Fitting a minibinder to the cleft of archaemetzincin

The site on archaemetzincin, a zinc metalloprotease, posed a problem of mixed chemistry. Hydrophobic side chains lay beside histidines, glutamates and exposed backbone groups, so a binder had to cover nonpolar surface while replacing the hydrogen bonds that polar groups would otherwise make with water.

The target sequence was: MIINLLPVGKISSELIEEIANFIQERITVDVKIKDKLTLGVKMDETRGQYNAIHILEILLNFFEPDKLLGVCDVDIFVPGMNFVFGVVNGIGGEVGIVSITRLRQEFYGLPQDLEIFKSRVRKEVLHELGHLIGLSHCPDPSCVMHFSNSLMDTDYKKDELCDICNEKMKQILKYLY

The starting binder, of 64 residues, was: MLSLEDAVDMVREAVENGELSVETFEEVAEYVRENLSKEEQKEFNRRLSDILGFHNQPGFFDEQ

Here is the predicted structure of the unmutated complex.
Amino acid sequence: MIINLLPVGKISSELIEEIANFIQERITVDVKIKDKLTLGVKMDETRGQYNAIHILEILLNFFEPDKLLGVCDVDIFVPGMNFVFGVVNGIGGEVGIVSITRLRQEFYGLPQDLEIFKSRVRKEVLHELGHLIGLSHCPDPSCVMHFSNSLMDTDYKKDELCDICNEKMKQILKYLY
Amino acid sequence: MLSLEDAVDMVREAVENGELSVETFEEVAEYVRENLSKEEQKEFNRRLSDILGFHNQPGFFDEQ
Repeated sequence: MIINLLPVGKISSELIEEIANFIQERITVDVKIKDKLTLGVKMDETRGQYNAIHILEILLNFFEPDKLLGVCDVDIFVPGMNFVFGVVNGIGGEVGIVSITRLRQEFYGLPQDLEIFKSRVRKEVLHELGHLIGLSHCPDPSCVMHFSNSLMDTDYKKDELCDICNEKMKQILKYLY
Repeated sequence: MLSLEDAVDMVREAVENGELSVETFEEVAEYVRENLSKEEQKEFNRRLSDILGFHNQPGFFDEQ
């Protein structure tokens, strides 16, 4: 399986490379880093955010098999929500987007902590990628596929699939040619 | 009048058909906000999170 990792807008190339290495360390996939996509959607001026459904719609137009995962540093929302960290176009879908903007300590007026930030980025990326590959939410609160109600829940869980989710992942990857 | 289940089904169908439309999601979200109870709005958001693979609104201060 090939994961196309897409920088969306202005984002650190070093961070994108770290994400690619992390993905290949955790799951048996090949990662291709794609050329940056300039985000051509208008910001919702009242929110100061971008509609994630619009971003997914654009990513579907730039889709390359087998999966496309975008990473952006702009704040995103889904209609009916205040914000989201990431979304996919369905479990087992083709495209997803992760926003790193709200994963920083300084977003909440706290001192910078690059280790916490990068830990959160790894967890959110693996979570959304797990959905794209076909995993649902996991009841184990230490599993990366566990549904997080807050960043405290994200900080509690590991950047790893539990044994059950890992076996499901391996079986799904075995049957995707 | 669309029920909660009807609103969830509209979003699920749009995703399954690969027909992501900003208009559809905005119209459904507006309908839910204007016409369904607060409890039903929370359940809609939870169901949407399972369909689109997102977390709820997390933050350091949300659970204080």

All structures and binding outcomes described here were computed, and none was measured. Each step mutated the best design so far, called the incumbent, and was judged against it.

1. The model indicated that S21W/V22H/L52W greatly weakened the interface. In the incumbent, binder Val22 rested against target Ile53 and His54, binder Leu52 lay against target Ile53 and Val78, and binder Ser21 only grazed the surface. The variant could not be placed reliably and was discarded. Three larger side chains may have crowded the patch, but their effects could not be separated.

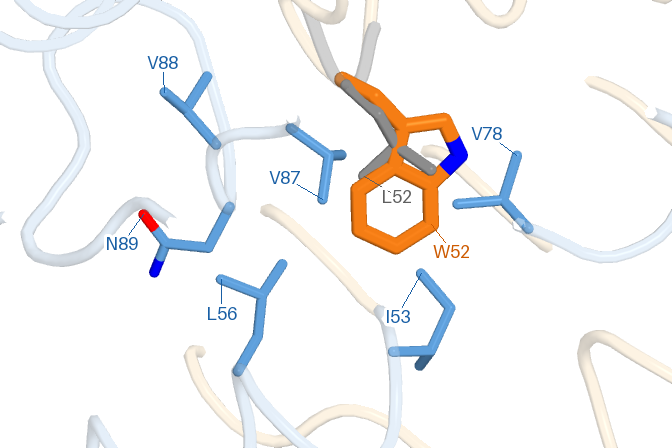
L52W is shown with the old side chain in gray, the new one in orange and target residues, including Ile53, Val78 and Val88, in blue. Throughout, dashed lines are the polar contacts of just the one model drawn; only those that persist from model to model count as bonds in the text.

2. F54A in the binder was expected to raise affinity. The phenylalanine had contacted target Val78, Met81 and Val84, whereas alanine reached only Met81. Elsewhere, binder His55 gained a backbone hydrogen bond to target Phe85, and binder Phe25 met target Pro79. Removing the ring probably let the neighboring strand settle closer. This variant became the incumbent.

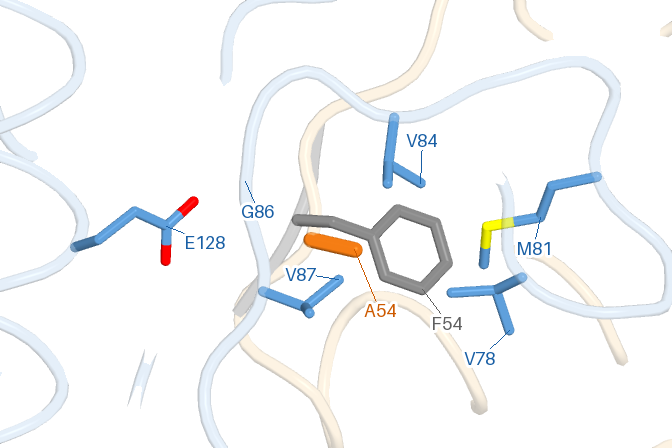
F54A is shown with target Val78, Met81 and Val84.

3. The predicted outcome of H55N/Q57K was no real change in binding. Like the histidine, binder Asn55 hydrogen-bonded to target Glu124 and His127. It added a bond to the backbone of target Ser148 but lost target Gly86 and Phe147. Binder Gln57 had leaned on target Phe83, whereas lysine merely brushed target Asn149. Gains and losses apparently cancelled, and the incumbent stayed.

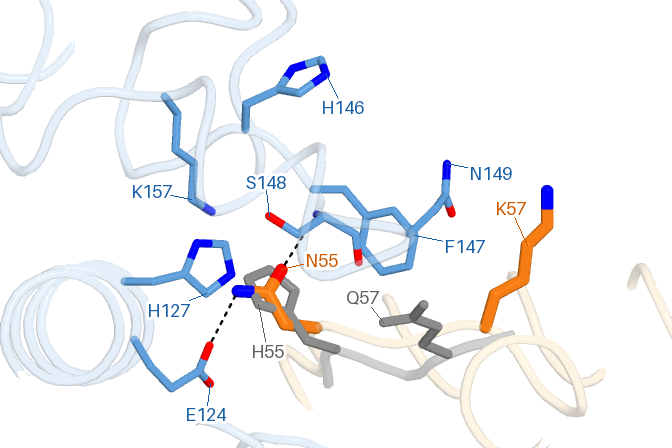
H55N/Q57K is shown with target Glu124, His127, Ser148 and Asn149.

4. Following H55N/N56G/Q57K, the modelled complex was more stable. Binder Asn56 had touched target Met81 and Val84, while glycine made a backbone hydrogen bond to target Ser148. On either side, binder Asn55 paired with the backbone of target Phe85 and Gly86, and binder Lys57 with that of target Asn82 and Phe83. Only N56G distinguished this step from step 3, so glycine made the difference in this background, probably by giving the strand room to pair. All three mutations were carried forward.

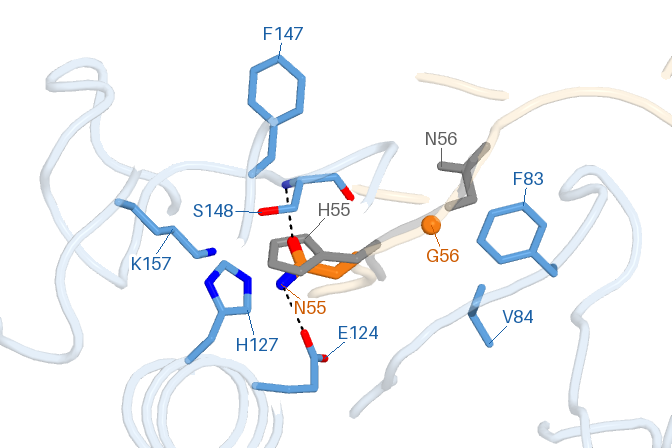
H55N/N56G is shown with target Val84, Glu124, His127 and Ser148.

5. According to the model, V22F/L52F severely weakened the interface. Both original binder side chains had rested on target Ile53, and with the replacements no dependable binding geometry emerged. Since the pair remained hydrophobic, size or shape was the likelier difficulty. Neither mutation was kept.

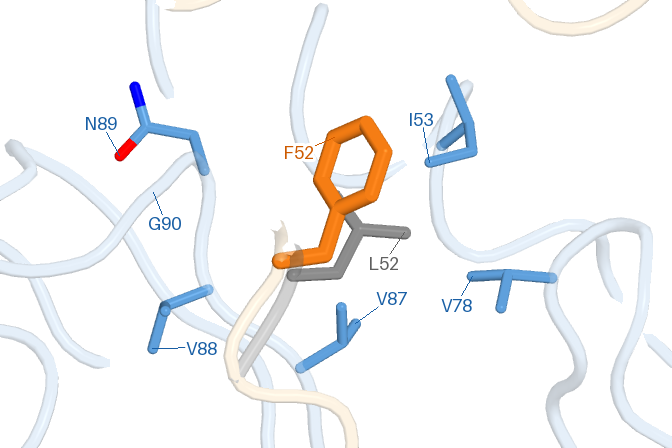
L52F is shown with target Ile53, Val78 and Val87.

6. S49A/F61N in the binder was expected to increase affinity. Binder Ser49 had touched target Met81, and alanine reached target Phe147 as well, plausibly because a methyl group suited these nonpolar neighbors. Binder Phe61 had lain against target Thr46 and Arg47, whereas asparagine bonded through its backbone to target Asn82. Either mutation could have supplied the gain, and both entered the incumbent.

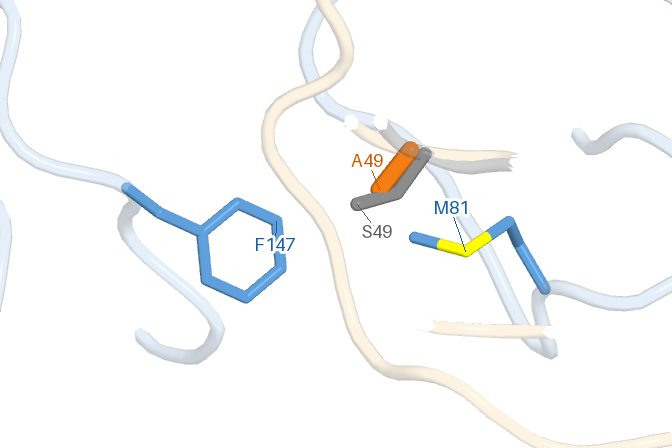
S49A is shown with target Met81 and Phe147.

7. The computed outcome of L52F/G56F/K57Q was a large loss of binding. Binder Leu52 had nestled among target Ile53, Val78 and Val87, while binder Gly56 and Lys57 paired with the target backbone. The variant had no trustworthy placement and was dropped. Either new ring might have obstructed this closely fitted segment.

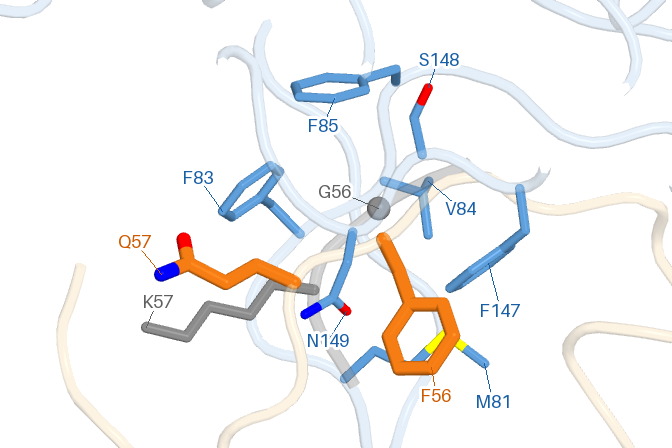
G56F/K57Q is shown with target Phe83, Val84 and Ser148.

8. Following D50G/P58L/G59H, the complex was predicted to be far less stable. Binder Asp50 had hydrogen-bonded to target His137, binder Pro58 had contacted target Met81 and Phe147, and binder Gly59 had bonded to the backbone of target Gly80, Met81 and Asn82. The variant's position was too uncertain to reveal which interactions mattered. The incumbent was retained.

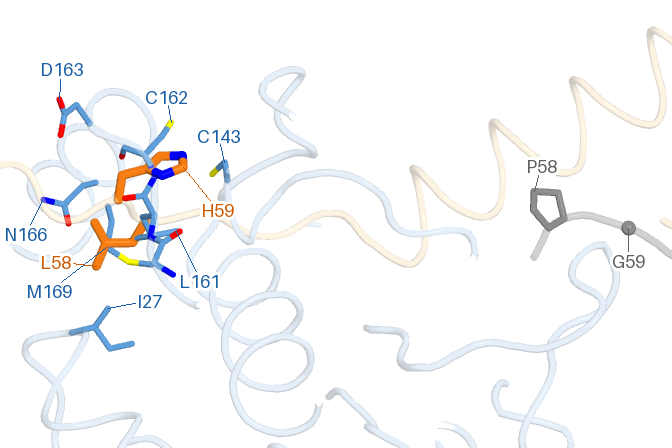
P58L/G59H is shown with the variant laid onto the earlier design's pose, alongside target Cys143, Glu160, Leu161 and Cys162.

9. The model found that L48V/K57L/D62E greatly weakened the interface. Binder Leu48 had covered target Gly80, but the shorter valine scarcely reached target Pro79. Binder Leu57 preserved the lysine's backbone bonds, and binder Glu62 lost the aspartate's already marginal contacts. The bond from binder Gly53 to target His131 also vanished, suggesting a wider shift that could not be assigned to one mutation. The variant was set aside.

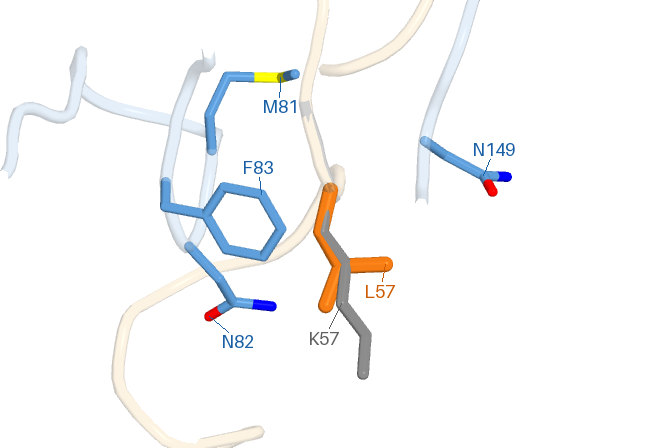
K57L is shown with target Asn82 and Phe83.

10. K57Q in the binder was expected to leave affinity essentially intact. Glutamine kept the backbone pairing with target Asn82 and Phe83 and added a side-chain hydrogen bond to Asn82, without evident benefit. Lysine was retained. The result suggested that the phenylalanines, singly or together, had caused the loss in step 7.

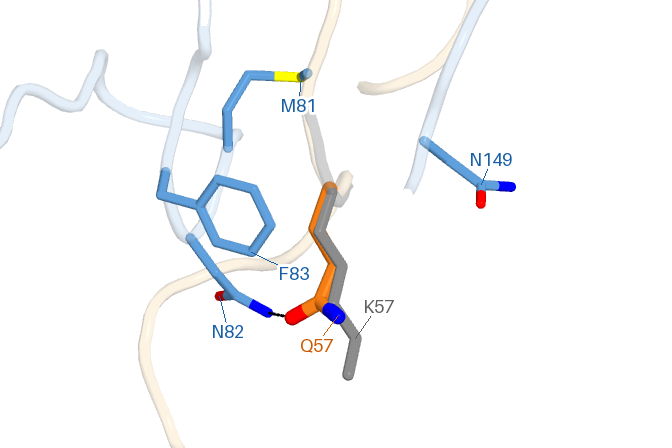
K57Q is shown with target Asn82, Phe83 and Asn149.

11. The predicted outcome of P58L/G59H was a large loss of binding, even without the D50G of step 8. Binder Leu58 still touched target Met81 and Phe147. Binder His59 hydrogen-bonded to target Asn82 but kept the glycine's backbone pairing only with target Gly80. Proline and glycine favor unusual backbone angles, so the original pair may have shaped the chain to fit this target loop. The incumbent stood.

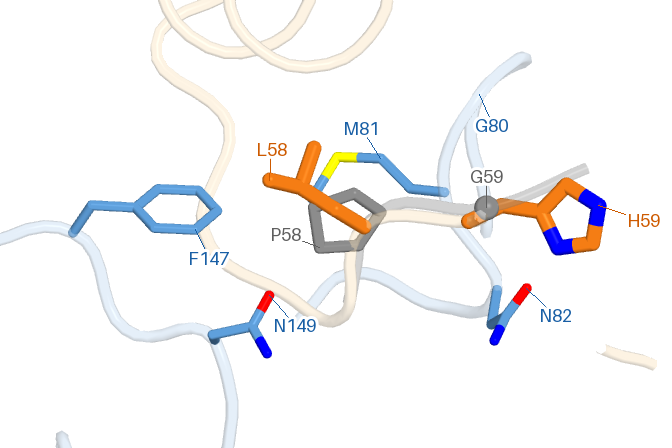
P58L/G59H is shown with target Gly80, Met81, Asn82 and Phe147.

12. Following I51L/N55D/P58H, the modelled complex was much less stable. Binder Asp55 retained the asparagine's hydrogen bonds and gained a salt bridge to target Lys157, but brought a negative charge close to target Glu124. Binder His58 lost the proline's contact with target Met81, while binder position 51 remained peripheral. Repulsion and removal of the proline were both plausible causes. None of the mutations was kept.

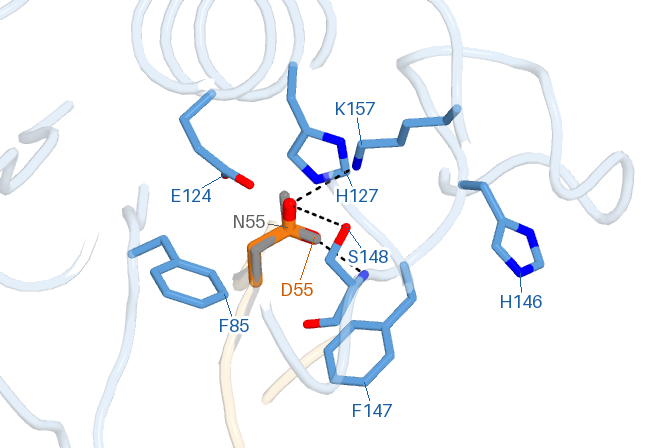
N55D is shown with target Glu124, His127 and Lys157.

13. The model indicated that V22D sharply weakened the interface. Binder Val22 had fitted against target Asn51, Ile53 and His54, whereas aspartate offered only a hydrogen bond to Asn51. That bond probably could not repay the lost packing and the cost of stripping water from a carboxylate. Valine stayed.

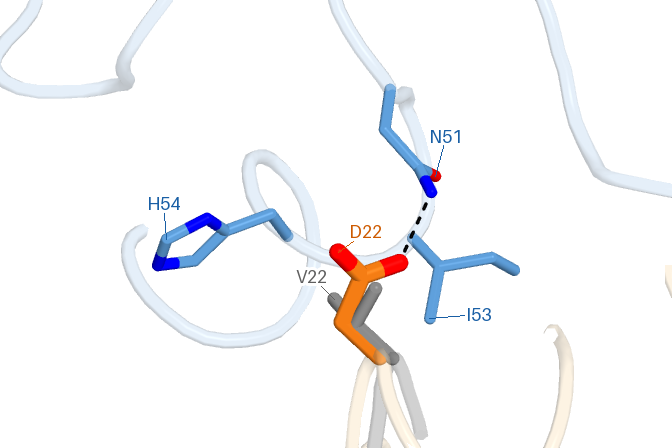
V22D is shown with target Asn51, Ile53 and His54.

14. G53S in the binder was expected to lower affinity greatly. Glycine had made a backbone hydrogen bond to target His131, whereas serine simply pressed against that residue. Binder Asp50 also lost its bond to target His137, and binder Ala49 parted from target Phe147. Even a small side chain seemed to displace the loop, and glycine was retained.

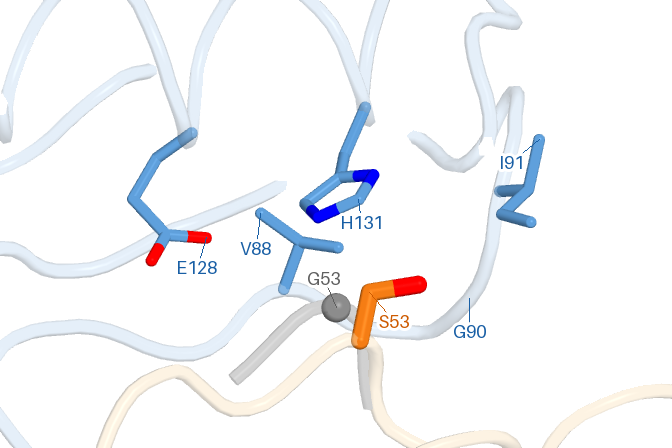
G53S is shown with target Val88, Glu128 and His131.

15. The computed outcome of F25L/L48M was a loss of binding, though a less severe one. Binder Leu25 still met target Ile53 and Pro79, and binder Met48 reached target Pro79 as well as Gly80. However, binder Leu20 lost target Leu56 and Leu60, and binder Glu23 approached the like-charged target Glu57. The pair may have shifted the helices, and it was not adopted.

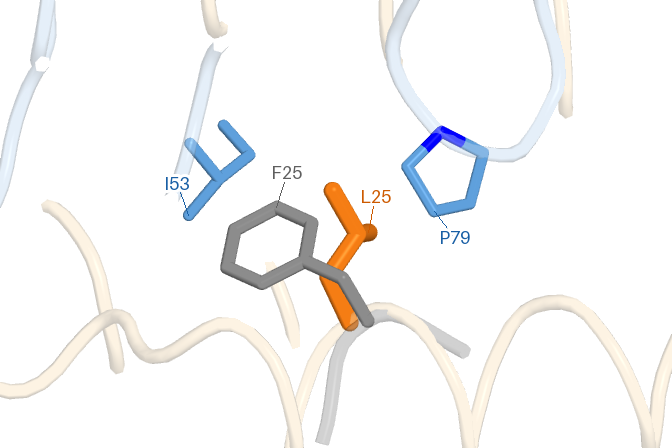
F25L is shown with target Ile53 and Pro79.

16. Following A54F, the complex was predicted to be far less stable. The restored ring kept the alanine's backbone bond to target His137 and added contacts with target Val78, Met81, Val84, Val87 and Phe147. Yet binder Asn45 and Leu48 lost target Gly80, and binder Ala49 lost target Met81. In keeping with step 2, the ring appeared to gain its own contacts at its neighbors' expense. Alanine stayed.

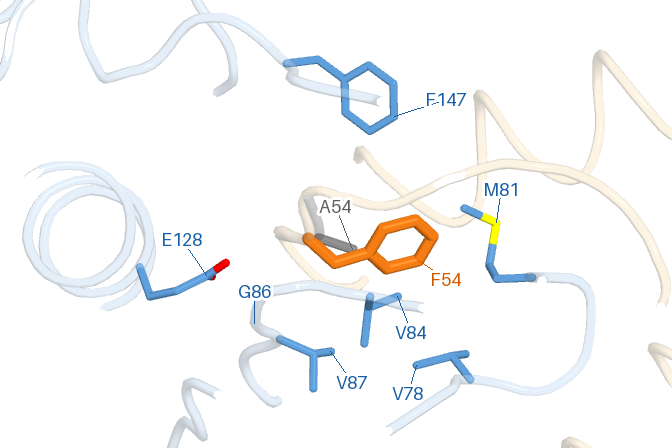
A54F is shown with target Val78, Met81, Val84 and Phe147.

The best design was the incumbent from step 6, which carried S49A/F54A/H55N/N56G/Q57K/F61N. It was predicted to bind far better than the starting design, and its interface was modelled with confidence.

Its sequence was: MLSLEDAVDMVREAVENGELSVETFEEVAEYVRENLSKEEQKEFNRRLADILGANGKPGFNDEQ

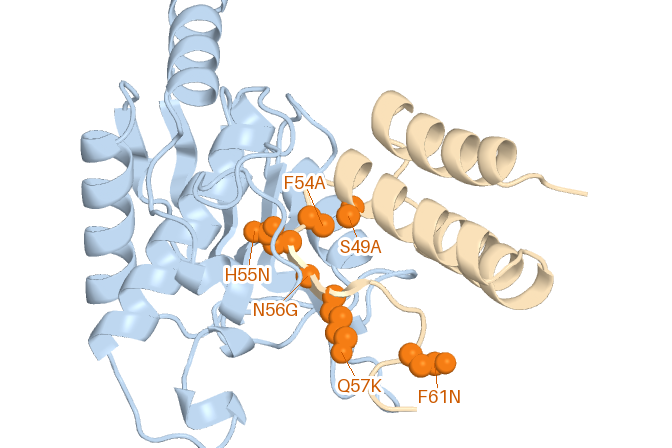
The final complex is shown with the target in pale blue, the binder in pale orange and the side chains that differ from the start as orange spheres.

The predictions favored a binder whose backbone could lie close against target residues Gly80 to Val88. In the binder, this meant small residues at Gly53, Ala54 and Gly56, and preservation of the Pro58 and Gly59 pair. Binder position 55 suited a neutral hydrogen-bonding partner, such as asparagine, for target Glu124 and His127, while position 57 accepted lysine or glutamine. Binder Ala49 and Asn61 were favored as a pair.

Around target Ile53, Val78 and Pro79, the predictions favored keeping the binder's hydrophobic Val22, Phe25 and Leu52, with Leu48 nearby. The clearest things to avoid in the binder were aspartate at 22, serine at 53 and phenylalanine at 54. Aromatic residues at 52 or 56 and a negative charge at 55 were also suspect, although they were tested only alongside other mutations.